A tryptophan in a loop, with several arginines in the surrounding loops and helices, marks the binding site on this target, a DUF192 domain-containing protein from Planctomycetota. Every structure and binding effect described here is computed, and none is measured.

Target sequence: MTRGLAICLGMLLGCAPGTTGLNAAPSQDQPSEAGPPPPAPLAPHPISKLKRLRIELADEAFVMEIADDQRSRSRGLSGRTRLAPNEGMLFVYPEPRELGFWMNECLTDLDILYVDSQGRIKSMHRMKKEPPRREGERRSEYEARLPRYRSVHLVQFALEFAPGTIDRLKLRLGDTVELPRATLVKDAT

Starting minibinder, 86 residues: MAFMEDEIALIEIDDDDEITEADLEQIDSALSKFKRPSFVLEVVVKNPERFARKLIEERGYKIEDVFVIGEDEGRGVAEAFIVVKR

Backbone model:
Amino acid sequence: MTRGLAICLGMLLGCAPGTTGLNAAPSQDQPSEAGPPPPAPLAPHPISKLKRLRIELADEAFVMEIADDQRSRSRGLSGRTRLAPNEGMLFVYPEPRELGFWMNECLTDLDILYVDSQGRIKSMHRMKKEPPRREGERRSEYEARLPRYRSVHLVQFALEFAPGTIDRLKLRLGDTVELPRATLVKDAT
Amino acid sequence: MAFMEDEIALIEIDDDDEITEADLEQIDSALSKFKRPSFVLEVVVKNPERFARKLIEERGYKIEDVFVIGEDEGRGVAEAFIVVKR
Repeated sequence: MTRGLAICLGMLLGCAPGTTGLNAAPSQDQPSEAGPPPPAPLAPHPISKLKRLRIELADEAFVMEIADDQRSRSRGLSGRTRLAPNEGMLFVYPEPRELGFWMNECLTDLDILYVDSQGRIKSMHRMKKEPPRREGERRSEYEARLPRYRSVHLVQFALEFAPGTIDRLKLRLGDTVELPRATLVKDAT
Repeated sequence: MAFMEDEIALIEIDDDDEITEADLEQIDSALSKFKRPSFVLEVVVKNPERFARKLIEERGYKIEDVFVIGEDEGRGVAEAFIVVKR
């Protein structure tokens, strides 16, 4: 029997302005036979300090924070008020399991993909933030009213994105998400 | 709570100034069901950091993280996750 824990709070800041008025001023002109240079390595996320990974999904590039241990998975997007359209969080589990996410203390809506060990999307949800815990409401009462968004299937990855990403990318069940799965799973605990 | 059966247990202690052996046994019982090396206690307590230290002192649990997810100002308690390692 498999199950999972995920906590999602909104993002405080995430939108990066994409403005640059400068073009390259190369000091040297050398042809390259290897094609364009690989992208620079990503620094850890400034808030969570999690490692980040570039992925492509439906021909768009995303920068994903990697939650691959109990601490990072439990923190999730806690405290975030928004997520930029090109950002997300990739949850990695060391073995396939059924997952259930909830919008516990989440400050923004989120889209979620549940992805199996072969990289295939098995289920998807458009998760809605819920009214915050009310004064006088016990934690157990608050949590009891939160919808659970379940993978339904055995999955090894969950990907959270800004709301509307599923529709914008026209994602469908069975689509493949290209991930470095062996490396991700090896590092997961 | 029931939906996260194998990695999280909700523990509510209204007055963690007086953590009882029964409270600790409830935690022990919840944790004995988990098979993974790390799991989560969701707690409702006055002082999550002090509560985590008590777990270390009384049971030798290894605490990887403590973070607050909410507060109940009327009851003077914090709502937090304590990430525990077997």

Each design is made from, and compared with, the best one so far, called the template. A numbered "position" always belongs to the binder.

## Design 1: positions 8 and 12

The changes are I to Y at position 8 and E to D at position 12. Binder I8, on the first strand, has no stable contact, while loop residue E12 forms a salt bridge with target R138 and a hydrogen bond to the S140 backbone. Per the prediction, the pair appears to boost binding, and this design becomes the template.

The tyrosine rests against target W102 and hydrogen-bonds to E143, while the shorter aspartate keeps only the salt bridge. A ring tipped with a hydroxyl plausibly suits that tryptophan and glutamate, but this design cannot separate the two changes.

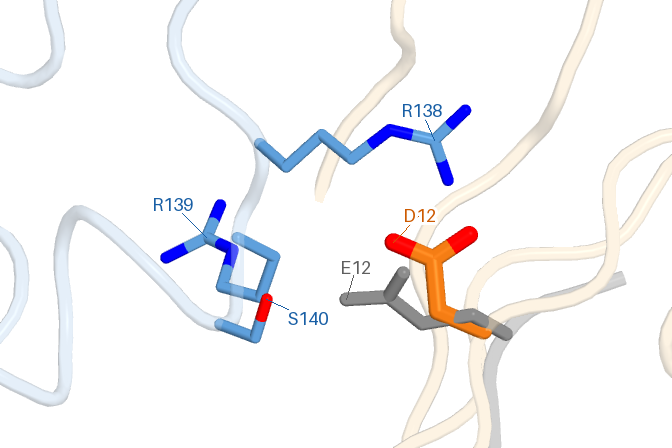
E to D at position 12, with the old side chain gray, the new one orange, and target R138, R139 and S140 blue. Each close-up shows one of several predicted models, with close polar atoms joined by dashes; the text goes by what most predictions agree on, which may be fewer bonds.

## Design 2: position 67

F to S at position 67 replaces a third-strand ring that lies against target R71 and R75. With this change, the complex is predicted to form far less readily.

No reliable binding arrangement emerges. The ring probably gives the arginine side chains a broad packing surface that serine cannot supply.

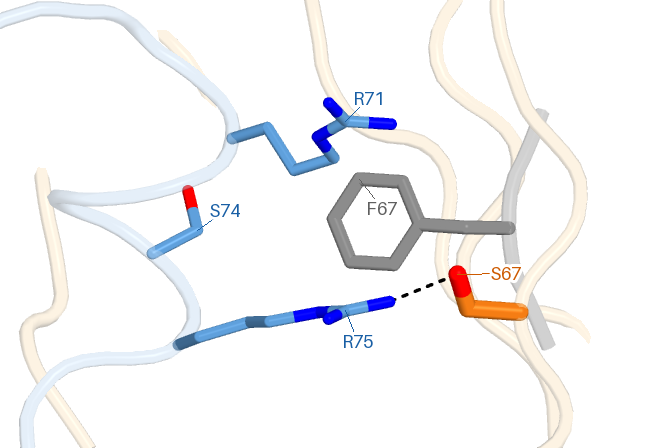
F to S at position 67, beside target R71, S74 and R75.

## Design 3: positions 2 and 67

A to T at position 2 is paired with F to E at position 67. The alanine, in the binder's N-terminal loop, grazes target G100 and W102, and the phenylalanine meets R71 and R75. What the pair produces in the model is much weaker binding.

Again the binder cannot be placed with confidence. The threonine's share is unknown, but the result suggests that a complementary charge does not replace the ring's packing.

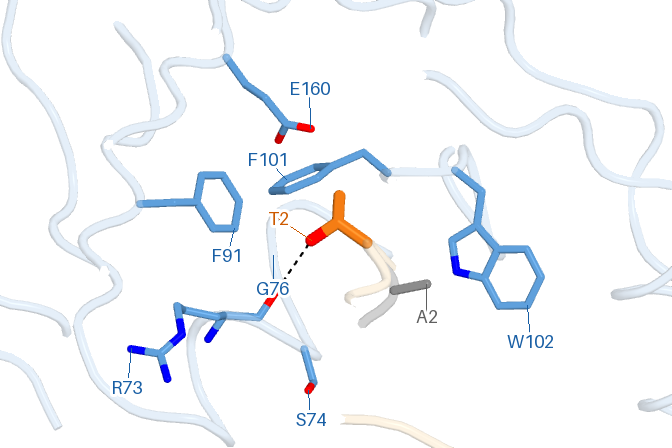
A to T at position 2, near target R73, F91, F101 and W102.

## Design 4: position 2

A to P at position 2 replaces the same alanine, with its faint contacts to target G100 and W102. Adding this change is expected to make binding tighter, and it carries forward.

The proline nestles against target R73, F91 and F101, and binder M4 gains contact with target Y93. Its compact ring probably fills this partly aromatic pocket while stiffening the loop.

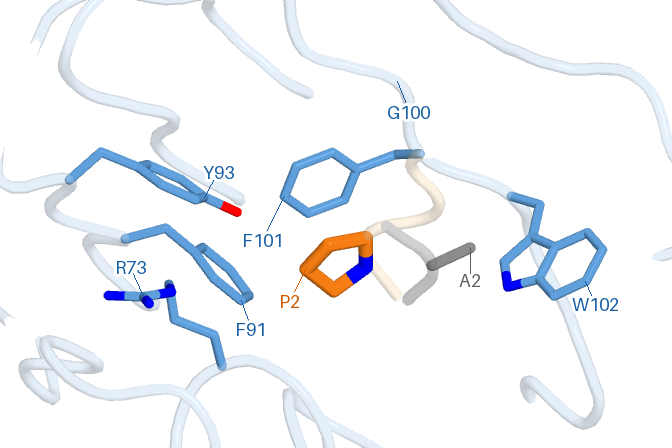
A to P at position 2, among target R73, F91, Y93 and F101.

## Design 5: position 79

E to F at position 79 replaces a fourth-strand glutamate that forms salt bridges with target R133 and R139 but sits near the like-charged E105. Predicted affinity is higher than the template's, so the change is kept.

The binder shifts, the ring lies against both arginines, and binder E7 gains a hydrogen bond to target Q70. Aromatic packing and relief from repulsion apparently outweigh the lost salt bridges.

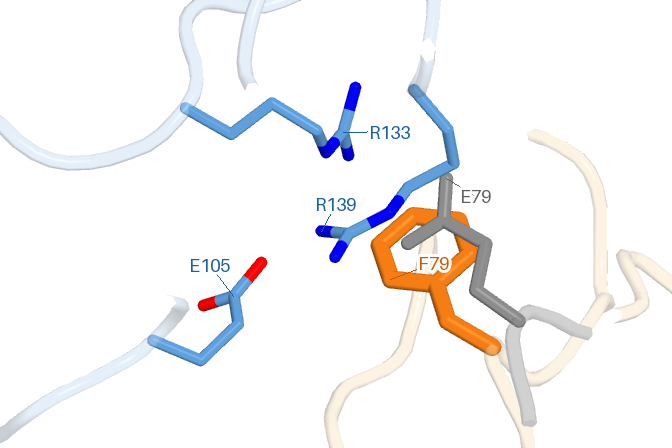
E to F at position 79, with target E105, R133 and R139.

## Design 6: positions 1 and 4

The changes are M to G at position 1 and M to I at position 4. The first methionine touches target W102 and N104 and shares a backbone hydrogen bond with W102. The second lies across target Y93, R97, L99 and G100. According to the model, the pair appears to compromise binding severely.

Glycine keeps only the backbone bond, and isoleucine reaches only target Y93 and L99. The binder moves, breaking the salt bridge from its D65 to target R75. Lost packing at either position could be responsible.

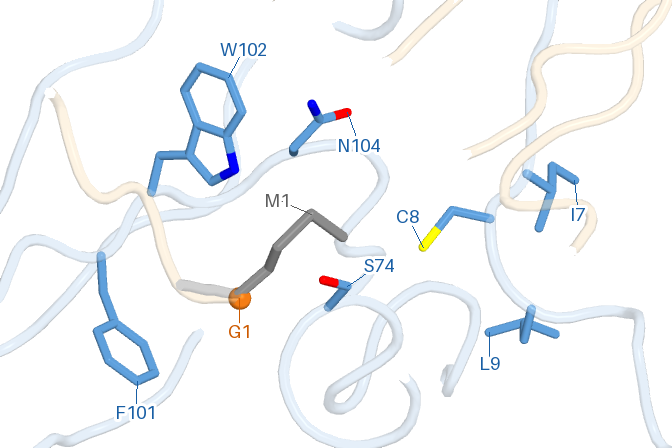
M to G at position 1, near target F101, W102 and N104.

## Design 7: positions 4 and 66

M to I at position 4 comes here with V to A at position 66. The methionine contacts target Y93, R97, L99 and G100, while the third-strand valine only brushes R75. If the binder takes both changes, the modelled complex forms much less readily.

Isoleucine again reaches only target Y93 and L99, and the shifted binder loses the contacts of its F79 with target R133 and R139. Alanine has no lasting contact. Suspicion falls on the recurring isoleucine, though it is not isolated here.

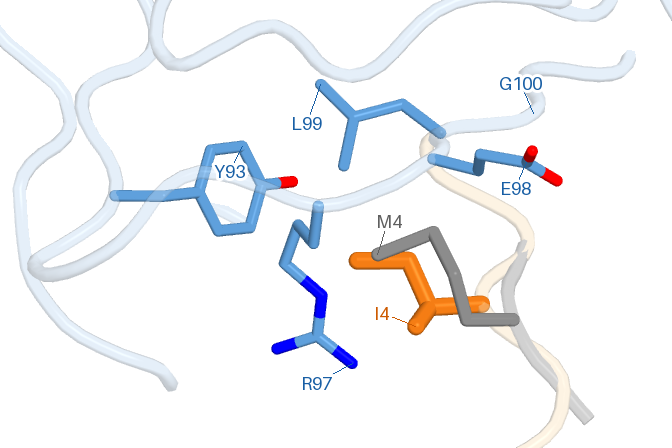
M to I at position 4, with target Y93, R97, L99 and G100.

## Design 8: position 5

E to M at position 5 replaces a loop glutamate that forms a salt bridge with target R150. The computed result is weaker binding.

The methionine finds no steady partner, and neighbouring binder M4 loses target Y93 and G100. The salt bridge may help hold this loop in place.

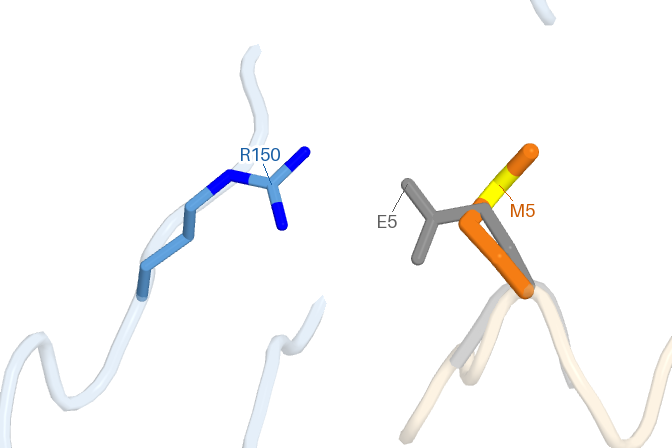
E to M at position 5, beside target R150.

## Design 9: positions 4 and 12

M to I at position 4 is combined with D to E at position 12. In the template, the methionine spans target Y93, R97, L99 and G100, and the aspartate no longer has a stable contact. Adding both changes is predicted to weaken binding.

The glutamate forms a salt bridge with target R138 and hydrogen bonds with R139 and S140. However, isoleucine misses target G100, the binder shifts, and its F79 leaves both arginines. The new polar contacts seem insufficient to repay the lost packing.

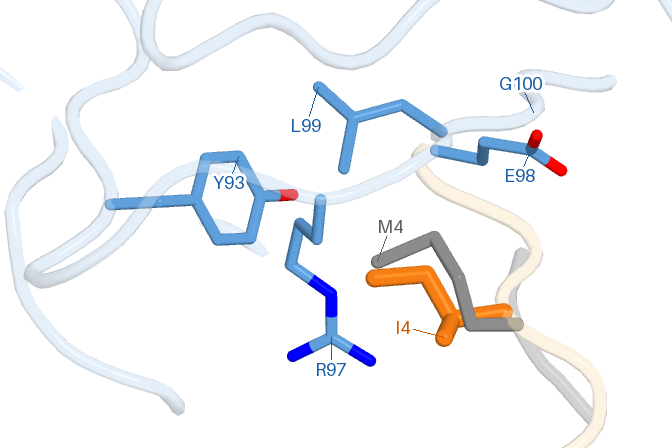
M to I at position 4, alongside target Y93 and R97 through G100.

## Design 10: position 10

L to E at position 10 replaces a first-strand leucine resting on target R139 and S140. Against the template, predicted affinity is far lower.

The model finds no dependable placement for the binder. Glutamate probably sacrifices nonpolar packing, and may also be repelled by nearby target E143.

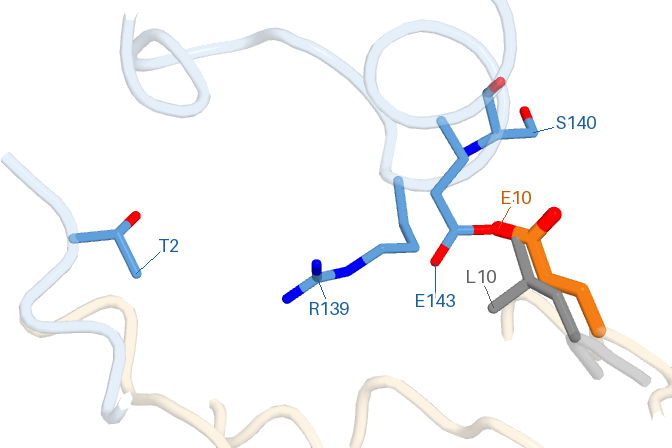
L to E at position 10, near target R139, S140 and E143.

## Design 11: positions 5 and 36

The changes are E to A at position 5 and R to H at position 36. The glutamate pairs with target R150, while the loop arginine pairs with target E95 and sits near the like-charged R97. Per the prediction, binding appears to suffer greatly.

Both salt bridges vanish and the binder shifts. Alanine has no steady contact, and histidine leans on target R97. The lost charge pairs are a likely cause, though their shares are unknown.

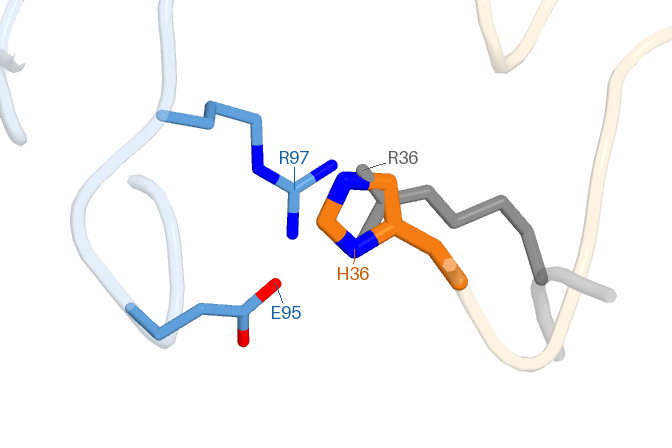
R to H at position 36, with target E95 and R97.

## Design 12: position 4

M to I at position 4 now stands alone, replacing the side chain that covers target Y93, R97, L99 and G100. With this change, the complex is expected to form far less readily.

Isoleucine loses target G100. As the binder shifts, its F79 leaves target R133 and R139, and its E7 leaves target Q70. Flexible, unbranched methionine probably fits where a β-branched residue cannot. This change alone could account for designs 6 and 7, and the milder decline in design 9 suggests that glutamate at position 12 partly compensates.

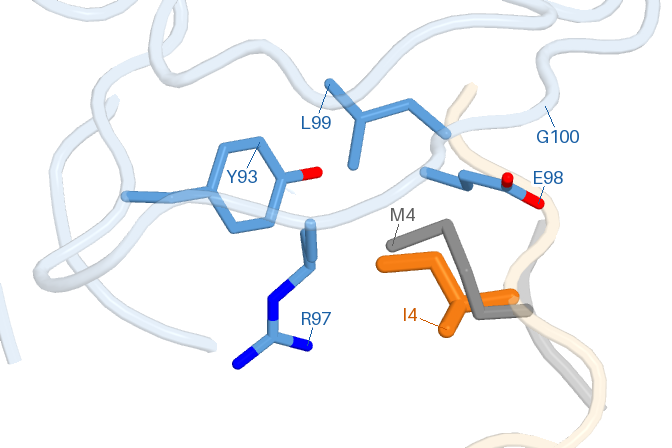
M to I at position 4, shown with target Y93, R97, E98, L99 and G100.

## Design 13: position 39

F to K at position 39 replaces a second-strand ring that only skims target Q70. What this produces is weaker predicted binding.

Lysine hardly meets Q70 either, so local contacts do not explain the result. The binder shifts, its P2 loses target F91, and its E5 loses target R150. The phenylalanine may support the binder's own fold.

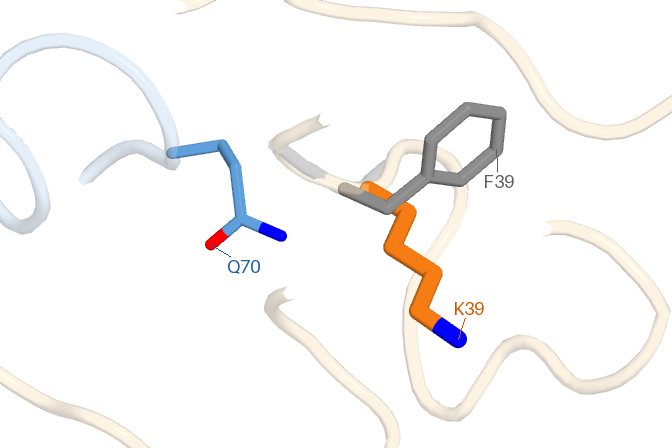
F to K at position 39, near target Q70.

## Design 14: position 2

P to I at position 2 replaces the proline seated against target R73, F91 and F101. Adding this change is expected to make binding much weaker.

Isoleucine keeps target F91 and F101 and trades R73 for Y93, while binder M4 loses target G100. Since both alanine and isoleucine fare worse, proline's shape and backbone restraint probably matter more than nonpolar bulk.

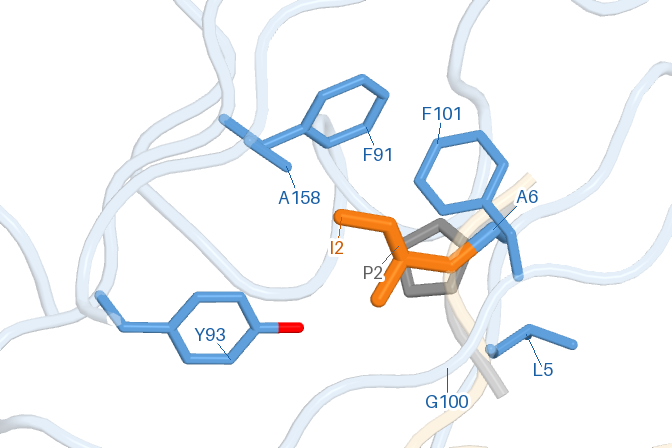
P to I at position 2, among target F91, Y93, G100 and F101.

## Design 15: position 8

Y to E at position 8 replaces the tyrosine that rests on target W102 and hydrogen-bonds to E143. Computed affinity is far below the template's.

Glutamate forms a salt bridge with target R148 instead, but the binder shifts and its M4 loses target Y93, L99 and G100. With isoleucine and glutamate both in poorer designs, tyrosine's ring and hydroxyl appear to help seat the binder.

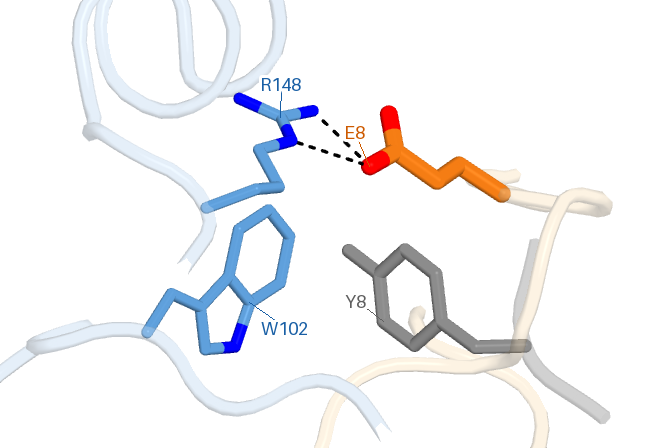
Y to E at position 8, with the old binder overlaid on the new pose, near target W102 and R148.

## What the target favors

Design 5 is the best overall, with far better predicted binding than the start. It carries A to P at position 2, I to Y at position 8, E to D at position 12 and E to F at position 79.

Final sequence: MPFMEDEYALIDIDDDDEITEADLEQIDSALSKFKRPSFVLEVVVKNPERFARKLIEERGYKIEDVFVIGEDEGRGVAFAFIVVKR

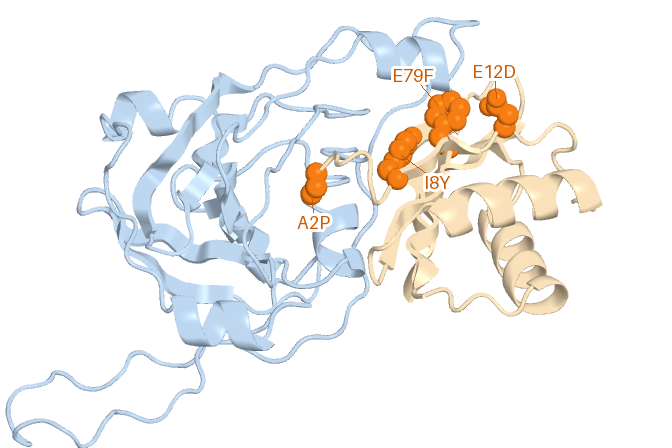
The final complex, with the target pale blue, the binder pale orange, and side chains that differ from the start as orange spheres.

The predictions favor a closely fitted N-terminal loop, in which binder M1 and F3 make backbone hydrogen bonds to target W102 and G100. They prefer proline at position 2 for the pocket at target F91 and F101, methionine at position 4 along Y93 and L99, and tyrosine at position 8 against W102 and E143.

Several target arginines are best treated as packing surfaces: phenylalanine at positions 67 and 79 and leucine at position 10 are favored over glutamate. Charge pairing does seem useful between binder E5 and target R150, and less certainly between binder R36 and target E95.

The predictions argue against isoleucine at position 2 or 4, serine at position 67, lysine at position 39, and trading a well-packed side chain for an acid merely because an arginine is nearby.